Side-chain replacements in an antibody Fv against HPr

The target was the phosphocarrier protein HPr from Actinomycetes: MAQRRVTVESEVGLHARPAALFVEAAAKGGGEVTVAKGEGTPVSAKSILAVMGLDVRKGDEIVISADGEDAEELLGRLVEIANAG

The starting Fv, numbered sequentially along each chain, was: VH: EVQLVQSGAEVKKPGESLKISCKGSGYNLAESFFGWVRQMPGKGLEWMGMIFPLDSSTYYSEKFKVQVTISADKSISTAYLQWSSLKASDTAMYYCARELVVFEKGFQYWGQGTLVTVSS VL: DIVMTQTPLSLSVTPGQPASISCRSSQSLYNYYLHDKLHWYLQKPGQSPQLLIYEVSSRASGVPDRFSGSGSGTDFTLKISRVEAEDVGVYYCMQDGLKIFTFGQGTKVEIK

The two are predicted to dock like this:
């Protein structure tokens, strides 16, 4: 299991199109992919309802966790999406 | 089975308002974008904009940004395209289309089109 | 807005022969994950458009394997290995961006 801690730079946080792109990328992961707001309870990053329910805003810190062979590449993509825009 | 059903054809005069609709049916459709695409007679496809009904966020092509309003009513899975004052140059076929958050990306589902004719 | 340029705009093909359509974007995608956000649509005469290829090279459900897509960066290609009569119509590429989607101007494919 690999993890990344990132400060969200997207103007709308993990909402709207950025959240959709985040979930899309996470859904392509072969293993479990989770995201937590700060020290909060992780939710599945493969569910748009769960991700938007975290209410992540610009400046919030999130922890992204991924399993599987391509976990490091997937985390790189997810961090990049969280920093988009 | 997912389907997009658009409101019927419209014949209008310049200066009139118009609101056309696109109703999605099937399972829970809250997890998709509703897009609007214009096709002028004999011309190609132009993306006008889209709405994510889950949070009502909207996106517009720069060309259409001040010409139309896109809205949705998620309680009935319906997106709308609206003009406050039609022009003859608005004569076109208008398609709605949907992009799911996951699965096959791009506009996988398309409505049948709404022909809007604006003439004096 | 990003401009998507297709070449050729019109293509007349002998049945059974290959066809190739290019699509070029005016700007590179926003970041590396958006380089896959290029889709192809076919609009047959009198019909709504239909998704043909998504994410550069993935065929949509029910699309024959004679259709293939490739490309990266700003340059993308749709190939039909052997054109059939049912392939007649207008082909569009579309860039699926962070905030804005853009269609190419279309390529009309006809049987010679």
């Amino acid at each position: 299991m690999a993890q990344r801690r990132v400060t969200v730079e997207s103007e709308v946080g993990l909402h709207a199109r950025p959240a959709a792109l985040f979930v899309e990328a996470a859904a392509k992961g072969g293993g479990e992919v989770t995201v937590a707001k700060g020290e909060g309870t992780p939710v599945s990053a493969k569910s748009i309802l769960a991700v938007m329910g975290l209410d992540v805003r610009k400046g919030d810190e999130i922890v992204i966790s991924a399993d599987g062979e391509d976990a490091e590449e997937l985390l790189g993509r997810l961090v990049e999406i969280a920093n988009a825009g | 089975e997912v389907q997009l059903v658009q409101s019927g054809a419209e014949v209008k005069k310049p200066g009139e308002s118009l609101k056309i609709s696109c109703k999605g049916s099937g399972y829970n459709l809250a997890e998709s974008f509703f897009g609007w695409v214009r096709q002028m007679p004999g011309k190609g496809l132009e993306w006008m904009g889209m709405i994510f009904p889950l949070d009502s966020s909207t996106y517009y092509s720069e060309k259409f940004k001040v010409q139309v309003t896109i809205s949705a009513d998620k309680s009935i899975s319906t997106a709308y395209l609206q003009w406050s004052s039609l022009k003859a140059s608005d004569t076109a076929m208008y398609y709605c289309a949907r992009e799911l958050v996951v699965f096959e990306k791009g506009f996988q589902y398309w409505g049948q089109g709404t022909l809007v004719t604006v003439s004096s | 807005d990003i401009v998507m340029t297709q070449t050729p705009l019109s293509l007349s093909v002998t049945p059974g022969q290959p066809a190739s359509i290019s699509c070029r974007s005016s700007q590179s995608l926003y970041n590396y994950y958006l380089h896959d956000k290029l889709h192809w649509y076919l609009q047959k005469p009198g019909q709504s458009p239909q998704l043909l290829i998504y994410e550069v090279s993935s065929r949509a459900s029910g699309v024959p394997d004679r259709f293939s897509g490739s490309g990266s960066g700003t340059d993308f290609t749709l190939k039909i290995s052997r054109v059939e009569a049912e392939d007649v119509g207008v082909y569009y590429c579309m860039q699926d961006g962070l905030k804005i989607f853009t269609f190419g101007q279309g390529t009309k494919v006809e049987i010679k």

All structures here were computed models, and every binding outcome was a prediction drawn from them rather than a measurement.

The first mutant carried heavy E99K, at a CDR-H3 glutamate that formed a salt bridge with target Arg17. The thing to know about E99K is that it weakened the predicted interaction. No reliable pose emerged, but a lysine here would probably repel the arginine. The starting design remained the parent.

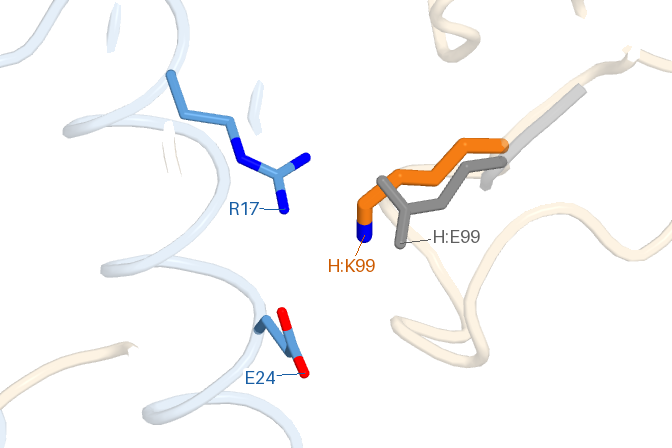
Heavy E99K is shown with target Arg17 and Glu24, the old side chain in gray, the new in orange and the target residues in blue. Here and below, any dashes link polar atoms that lie close in one sampled model; the text goes by what most predictions agree on, which may be fewer bonds.

Light Y30K/Y33D changed CDR-L1, where Tyr30 had no steady contact and Tyr33 rested against target Leu21 and Ile81. There was reason to expect weaker binding, and the pair was dropped. Its pose was uncertain. Aspartate would seem ill suited to that hydrophobic patch, though neither replacement was tested alone.

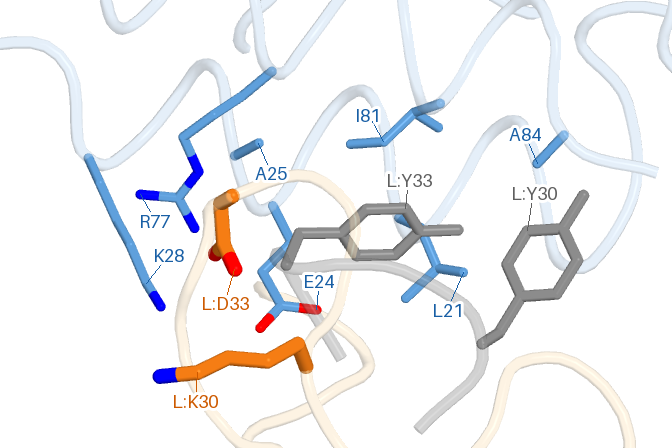
Light Y30K/Y33D is shown with target residues including Leu21 and Ile81.

Light F101Y added a hydroxyl to a CDR-L3 ring that lay against target Arg17. Predicted affinity decreased relative to the parent, so phenylalanine stayed. The mutant could not be placed with confidence; perhaps the site lacked room or a partner for the hydroxyl.

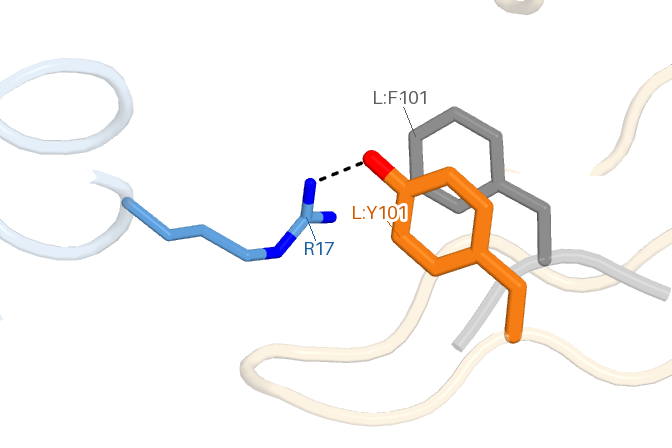
Light F101Y is shown with target Arg17.

Light Y32S/L98D replaced a CDR-L1 tyrosine lying against target Arg77 and Glu80, and a CDR-L3 leucine that grazed target Arg17, Pro18 and Leu21. The pair strengthened the modelled interaction and became the parent. Light Ser32 only brushed target Arg77, while light Asp98 made a backbone hydrogen bond to target Arg17. Light Asp96 traded its salt bridge with that arginine for a backbone hydrogen bond, and light Lys99 settled against it. This rearrangement may have helped, but neither replacement could be credited alone.

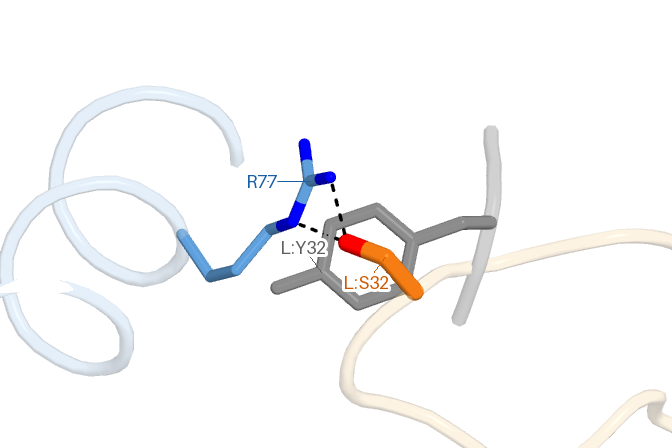
Light Y32S is shown with target Arg77.

Light D98Q replaced the new aspartate, with its backbone hydrogen bond to target Arg17. There was reason to expect much weaker binding, and the parent was kept. No dependable pose was found, and the contacts did not explain the loss, since a backbone bond needs no particular side chain.

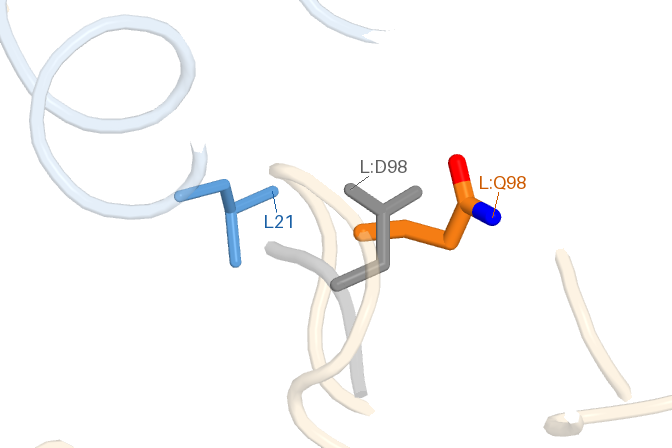
Light D98Q is shown with target Leu21.

Light F101Y was then tried in the new parent, where the ring still met target Arg17. Computed affinity fell sharply, and the replacement was rejected. The pose was again unresolved. Losses in two backgrounds suggested that this site tolerated extra bulk or polarity poorly.

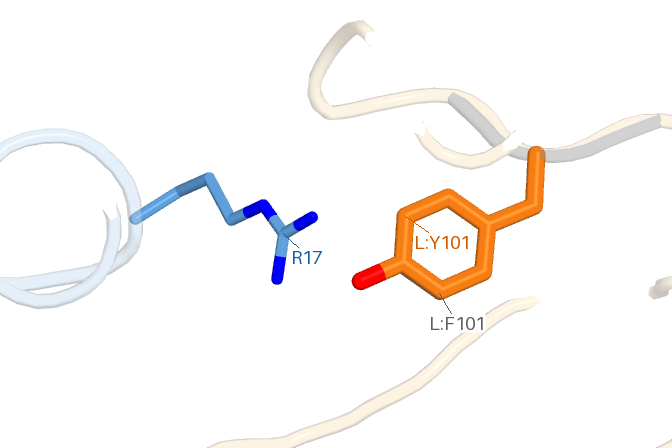
Light F101Y is shown beside target Arg17.

Light L34I/K37N altered CDR-L1. Light Leu34 grazed target Ala25 and Ile81, while light Lys37 touched target Leu21, formed a salt bridge with target Glu24 and sat near the like charge of target Arg17. The pair greatly weakened the predicted interaction and was discarded. No firm pose resulted. Losing the salt bridge was a plausible cause, although the branching of isoleucine might also have disturbed the loop.

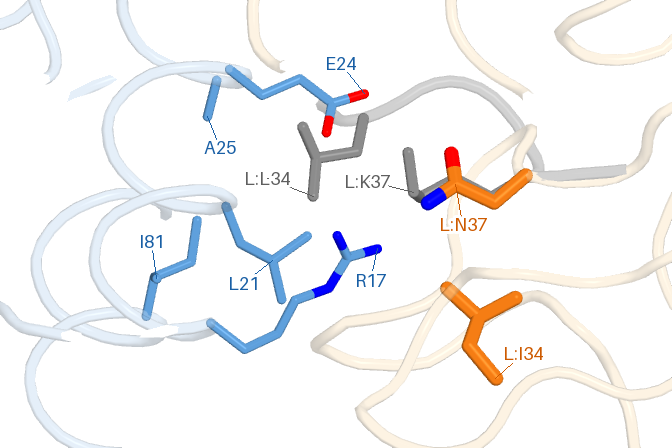
Light L34I/K37N is shown with target Arg17, Leu21, Glu24, Ala25 and Ile81.

Heavy E31V replaced a CDR-H1 glutamate that leaned on target Ile48. Binding was expected to be weaker, so glutamate stayed. Valine reached target Ile48 and Leu49, heavy Tyr59 gained contact with target Ala16, and light Asp96 regained its salt bridge with target Arg17. However, heavy Phe52 lost target Ile48 and heavy Val101 lost target Val23. A good local match may have cost more valuable packing elsewhere.

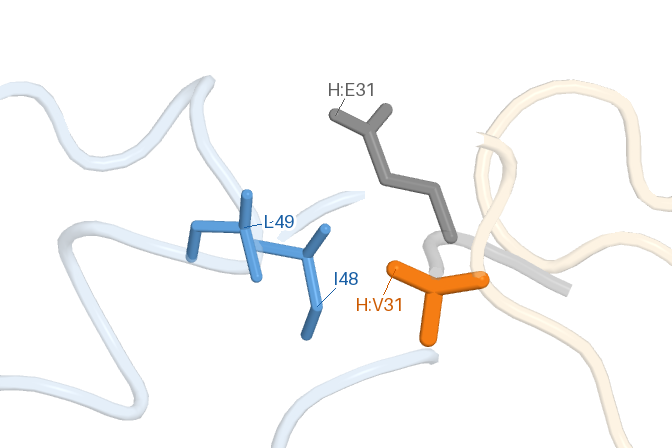
Heavy E31V is shown with target Ile48 and Leu49.

Heavy K105W/F107Y changed CDR-H3, where Lys105 lay along target Glu24 in a salt bridge and Phe107 had no lasting contact. Predicted affinity dropped far below that of the parent, which was retained. The mutant had no trustworthy pose. Tryptophan could not supply the positive charge, which probably mattered, though F107Y may have contributed.

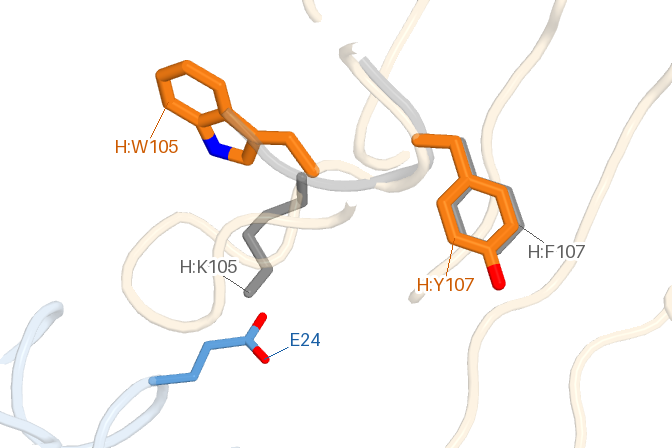
Heavy K105W/F107Y is shown with target Glu24.

Heavy D55G/light F101H involved both chains. Heavy Asp55, in CDR-H2, hydrogen-bonded to the backbone of target Ala16 and touched target Met52, while light Phe101 lay against target Arg17. The thing to know about this pair is that it greatly weakened the computed interaction, and it was dropped. Its pose was unclear; either the missing hydrogen bond or the smaller, more polar ring could have been responsible.

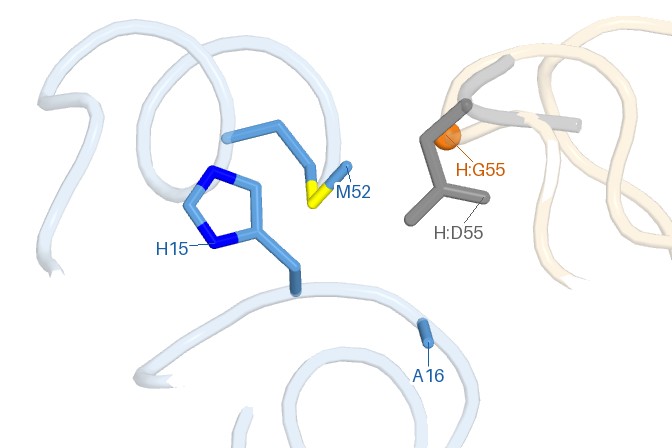
Heavy D55G is shown with target His15, Ala16 and Met52.

Heavy D55S changed only that aspartate, the partner of target Ala16 and Met52. There was reason to expect far weaker binding, so aspartate stayed. No reliable complex was obtained, but serine was probably too short to replace a carboxylate reaching for the target backbone.

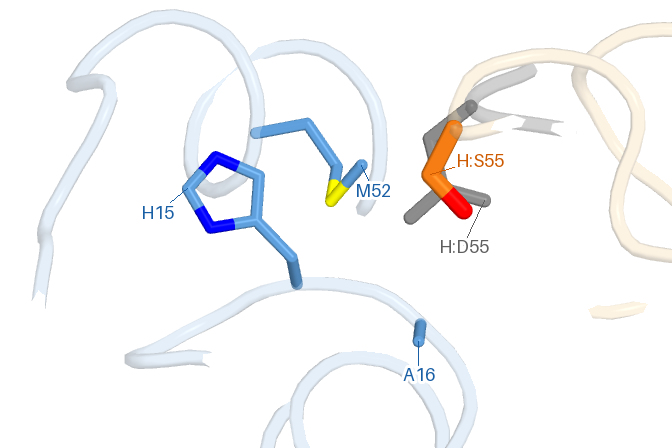
Heavy D55S is shown with target His15, Ala16 and Met52.

Heavy F33D/D55S combined the same replacement with one in CDR-H1, where Phe33 covered target Arg17 and Ala20. Modelled affinity decreased steeply, and the parent stood. The pose was uncertain, and because D55S had been so costly alone, the result said little about heavy Phe33.

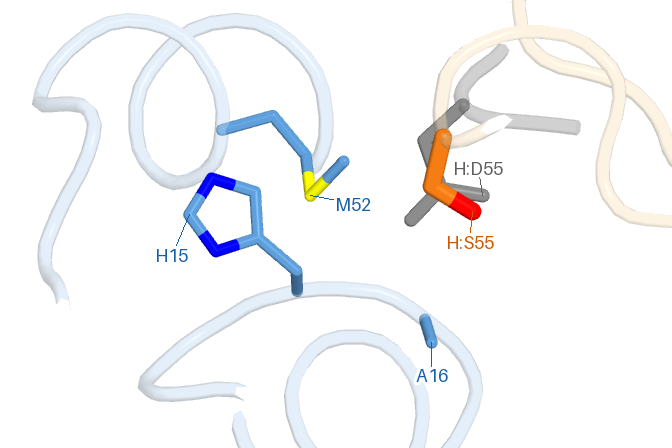
Heavy D55S, from the paired mutant, is shown with target His15, Ala16 and Met52.

Light Y33F/H35D returned to CDR-L1, where Tyr33 now only grazed target Ala25 and His35 had no steady contact. The pair weakened the predicted interaction and was set aside. Light Phe33 met target Ala25, Lys28, Asp70, Glu73, Leu74 and Arg77. Light Asp35 formed a salt bridge with target Lys28 but sat close to the like charge of target Glu24. Heavy Val102, Phe103 and Glu104 gained contacts with target Ile48, Ala27 and Arg17, respectively, while heavy Glu31 and Phe52 lost target Ile48 and heavy Phe33 lost target Ala20. Repulsion or the shifted heavy chain contacts may have outweighed the gains.

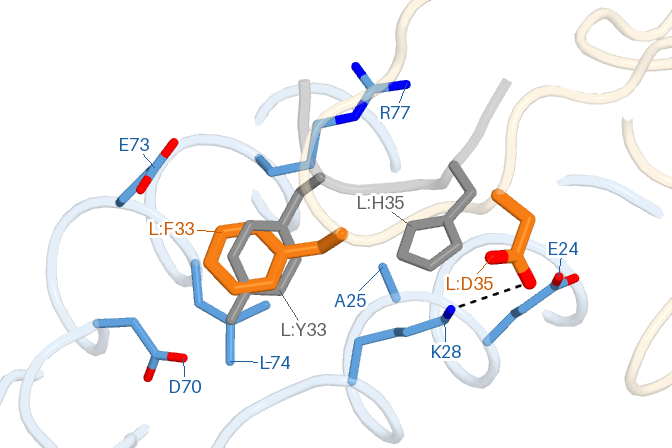
Light Y33F/H35D is shown with target residues including Glu24, Ala25, Lys28 and Arg77.

Light G97I put a branched side chain on a CDR-L3 glycine that skimmed target Leu21. There was reason to expect much weaker binding, and glycine was kept. No convincing pose emerged. The loop probably needed the small size or backbone freedom of glycine.

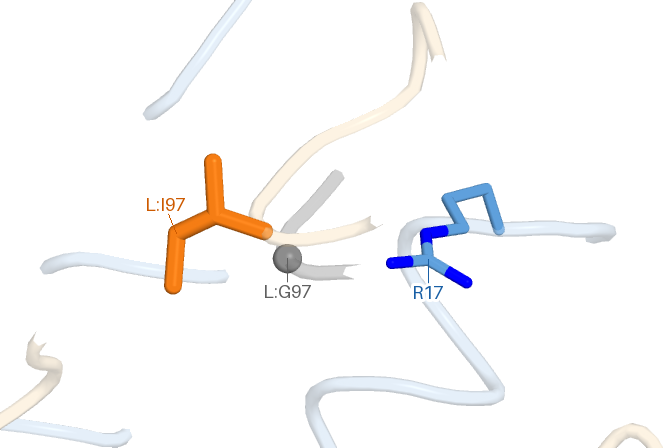
Light G97I is shown with target Arg17.

Heavy V102L/light F101E enlarged a CDR-H3 valine in faint contact with target Val23, Ala27 and Lys46, and removed the ring beside target Arg17. Predicted affinity decreased greatly, leaving the parent unchanged. The pose was unresolved. Earlier mutants made loss of the ring the likelier cause, but the leucine was never tested alone.

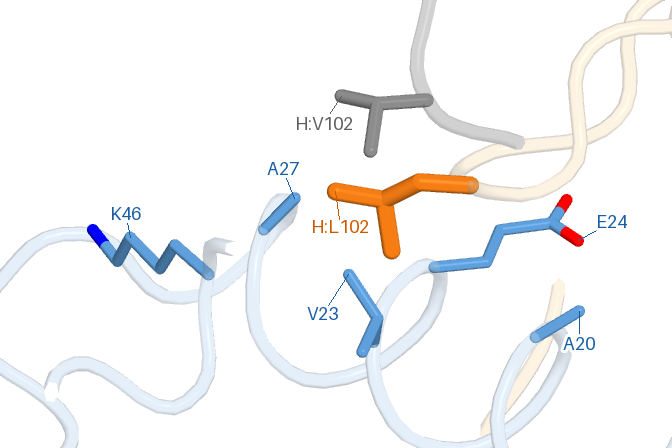
Heavy V102L is shown with target Ala20, Val23, Glu24, Ala27 and Lys46.

Light F101D, on its own, exchanged the ring against target Arg17 for an acid. The thing to know about F101D is that it severely weakened the modelled interaction, so it was rejected. No dependable pose was found. An opposite charge apparently could not substitute for a flat aromatic surface against the arginine.

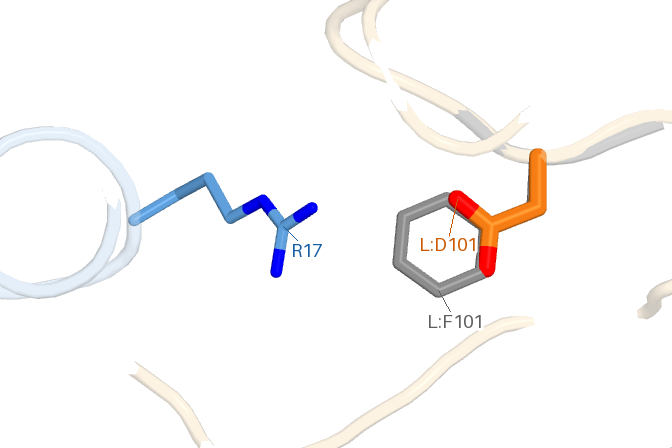
Light F101D is shown with target Arg17.

Light Y33F/D96E changed the CDR-L1 tyrosine that grazed target Ala25 and the CDR-L3 aspartate with a backbone hydrogen bond to target Arg17. There was reason to expect much stronger binding, and this mutant became the parent. Light Phe33 nestled against target Leu21, Glu80, Ile81 and Ala84, and heavy Val102 against target Val23. Target Arg17 gained a salt bridge with light Glu96 and a backbone hydrogen bond with light Gly97. It lost its bridge with heavy Glu99 and its contact with light Lys99, and no longer sat near the like charge of light Lys37. The longer acid may have reached the arginine better, and the less polar ring may have suited its patch, but their contributions could not be separated.

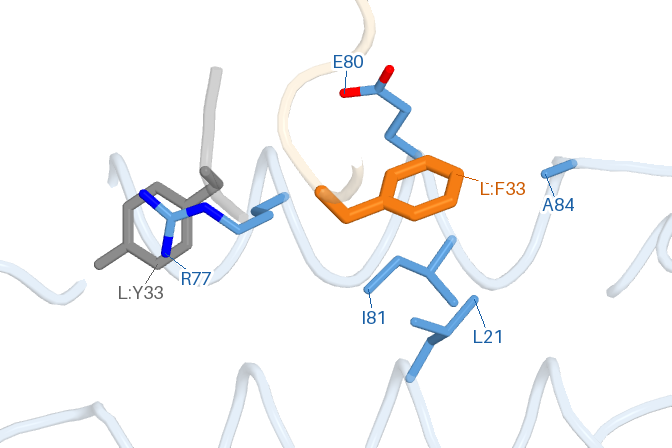
Light Y33F is shown with target Leu21, Arg77, Glu80, Ile81 and Ala84.

Light D98L restored the starting leucine where aspartate made a backbone hydrogen bond to target Arg17. Predicted affinity increased over the parent, and the replacement was kept. Leucine preserved the bond, and light Phe33 gained contact with target Arg77. The charge was apparently unnecessary in this background, and a nonpolar side chain may have fitted better.

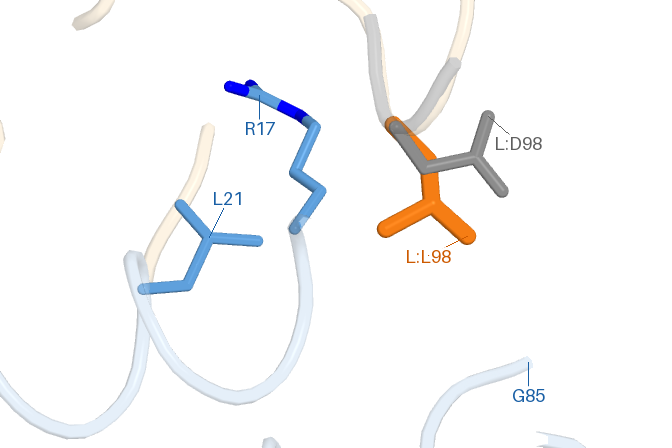
Light D98L is shown with target Arg17, Leu21 and Gly85.

That mutant was the best design overall, differing from the start by light Y32S/Y33F/D96E and predicted to bind far more strongly: VH: EVQLVQSGAEVKKPGESLKISCKGSGYNLAESFFGWVRQMPGKGLEWMGMIFPLDSSTYYSEKFKVQVTISADKSISTAYLQWSSLKASDTAMYYCARELVVFEKGFQYWGQGTLVTVSS VL: DIVMTQTPLSLSVTPGQPASISCRSSQSLYNSFLHDKLHWYLQKPGQSPQLLIYEVSSRASGVPDRFSGSGSGTDFTLKISRVEAEDVGVYYCMQEGLKIFTFGQGTKVEIK

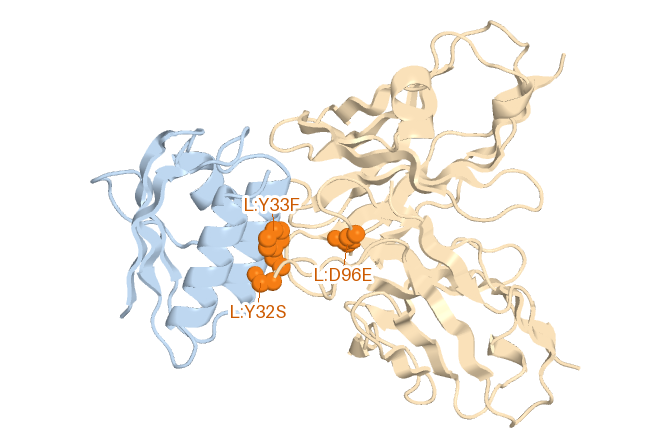
The final complex is shown with the target in pale blue, the binder in pale orange and the side chains that differ from the start as orange spheres.

Taken together, the predictions favored a binder that surrounded target Arg17 with a glutamate at light 96, backbone hydrogen bonds from light Gly97 and Leu98, and the rings of light Phe101, heavy Phe33 and heavy Tyr59. They favored heavy Asp55 at the backbone of target Ala16, beside the hydrophobic contacts of heavy Phe52 and Leu54 with the target patch of Ile48, Leu49 and Met52. On evidence from paired replacements only, they also favored lysines at heavy 105 and light 37 facing target Glu24, a small polar residue at light 32, and phenylalanine at light 33 against target Leu21 and Ile81.

The predictions argued against polar or charged substitutes for light Phe101, bulk at light 97, glutamine at light 98, a shorter side chain at heavy 55 and a positive charge at heavy 99. Added contacts, as with valine at heavy 31, were not favored when established heavy chain packing was lost along the way.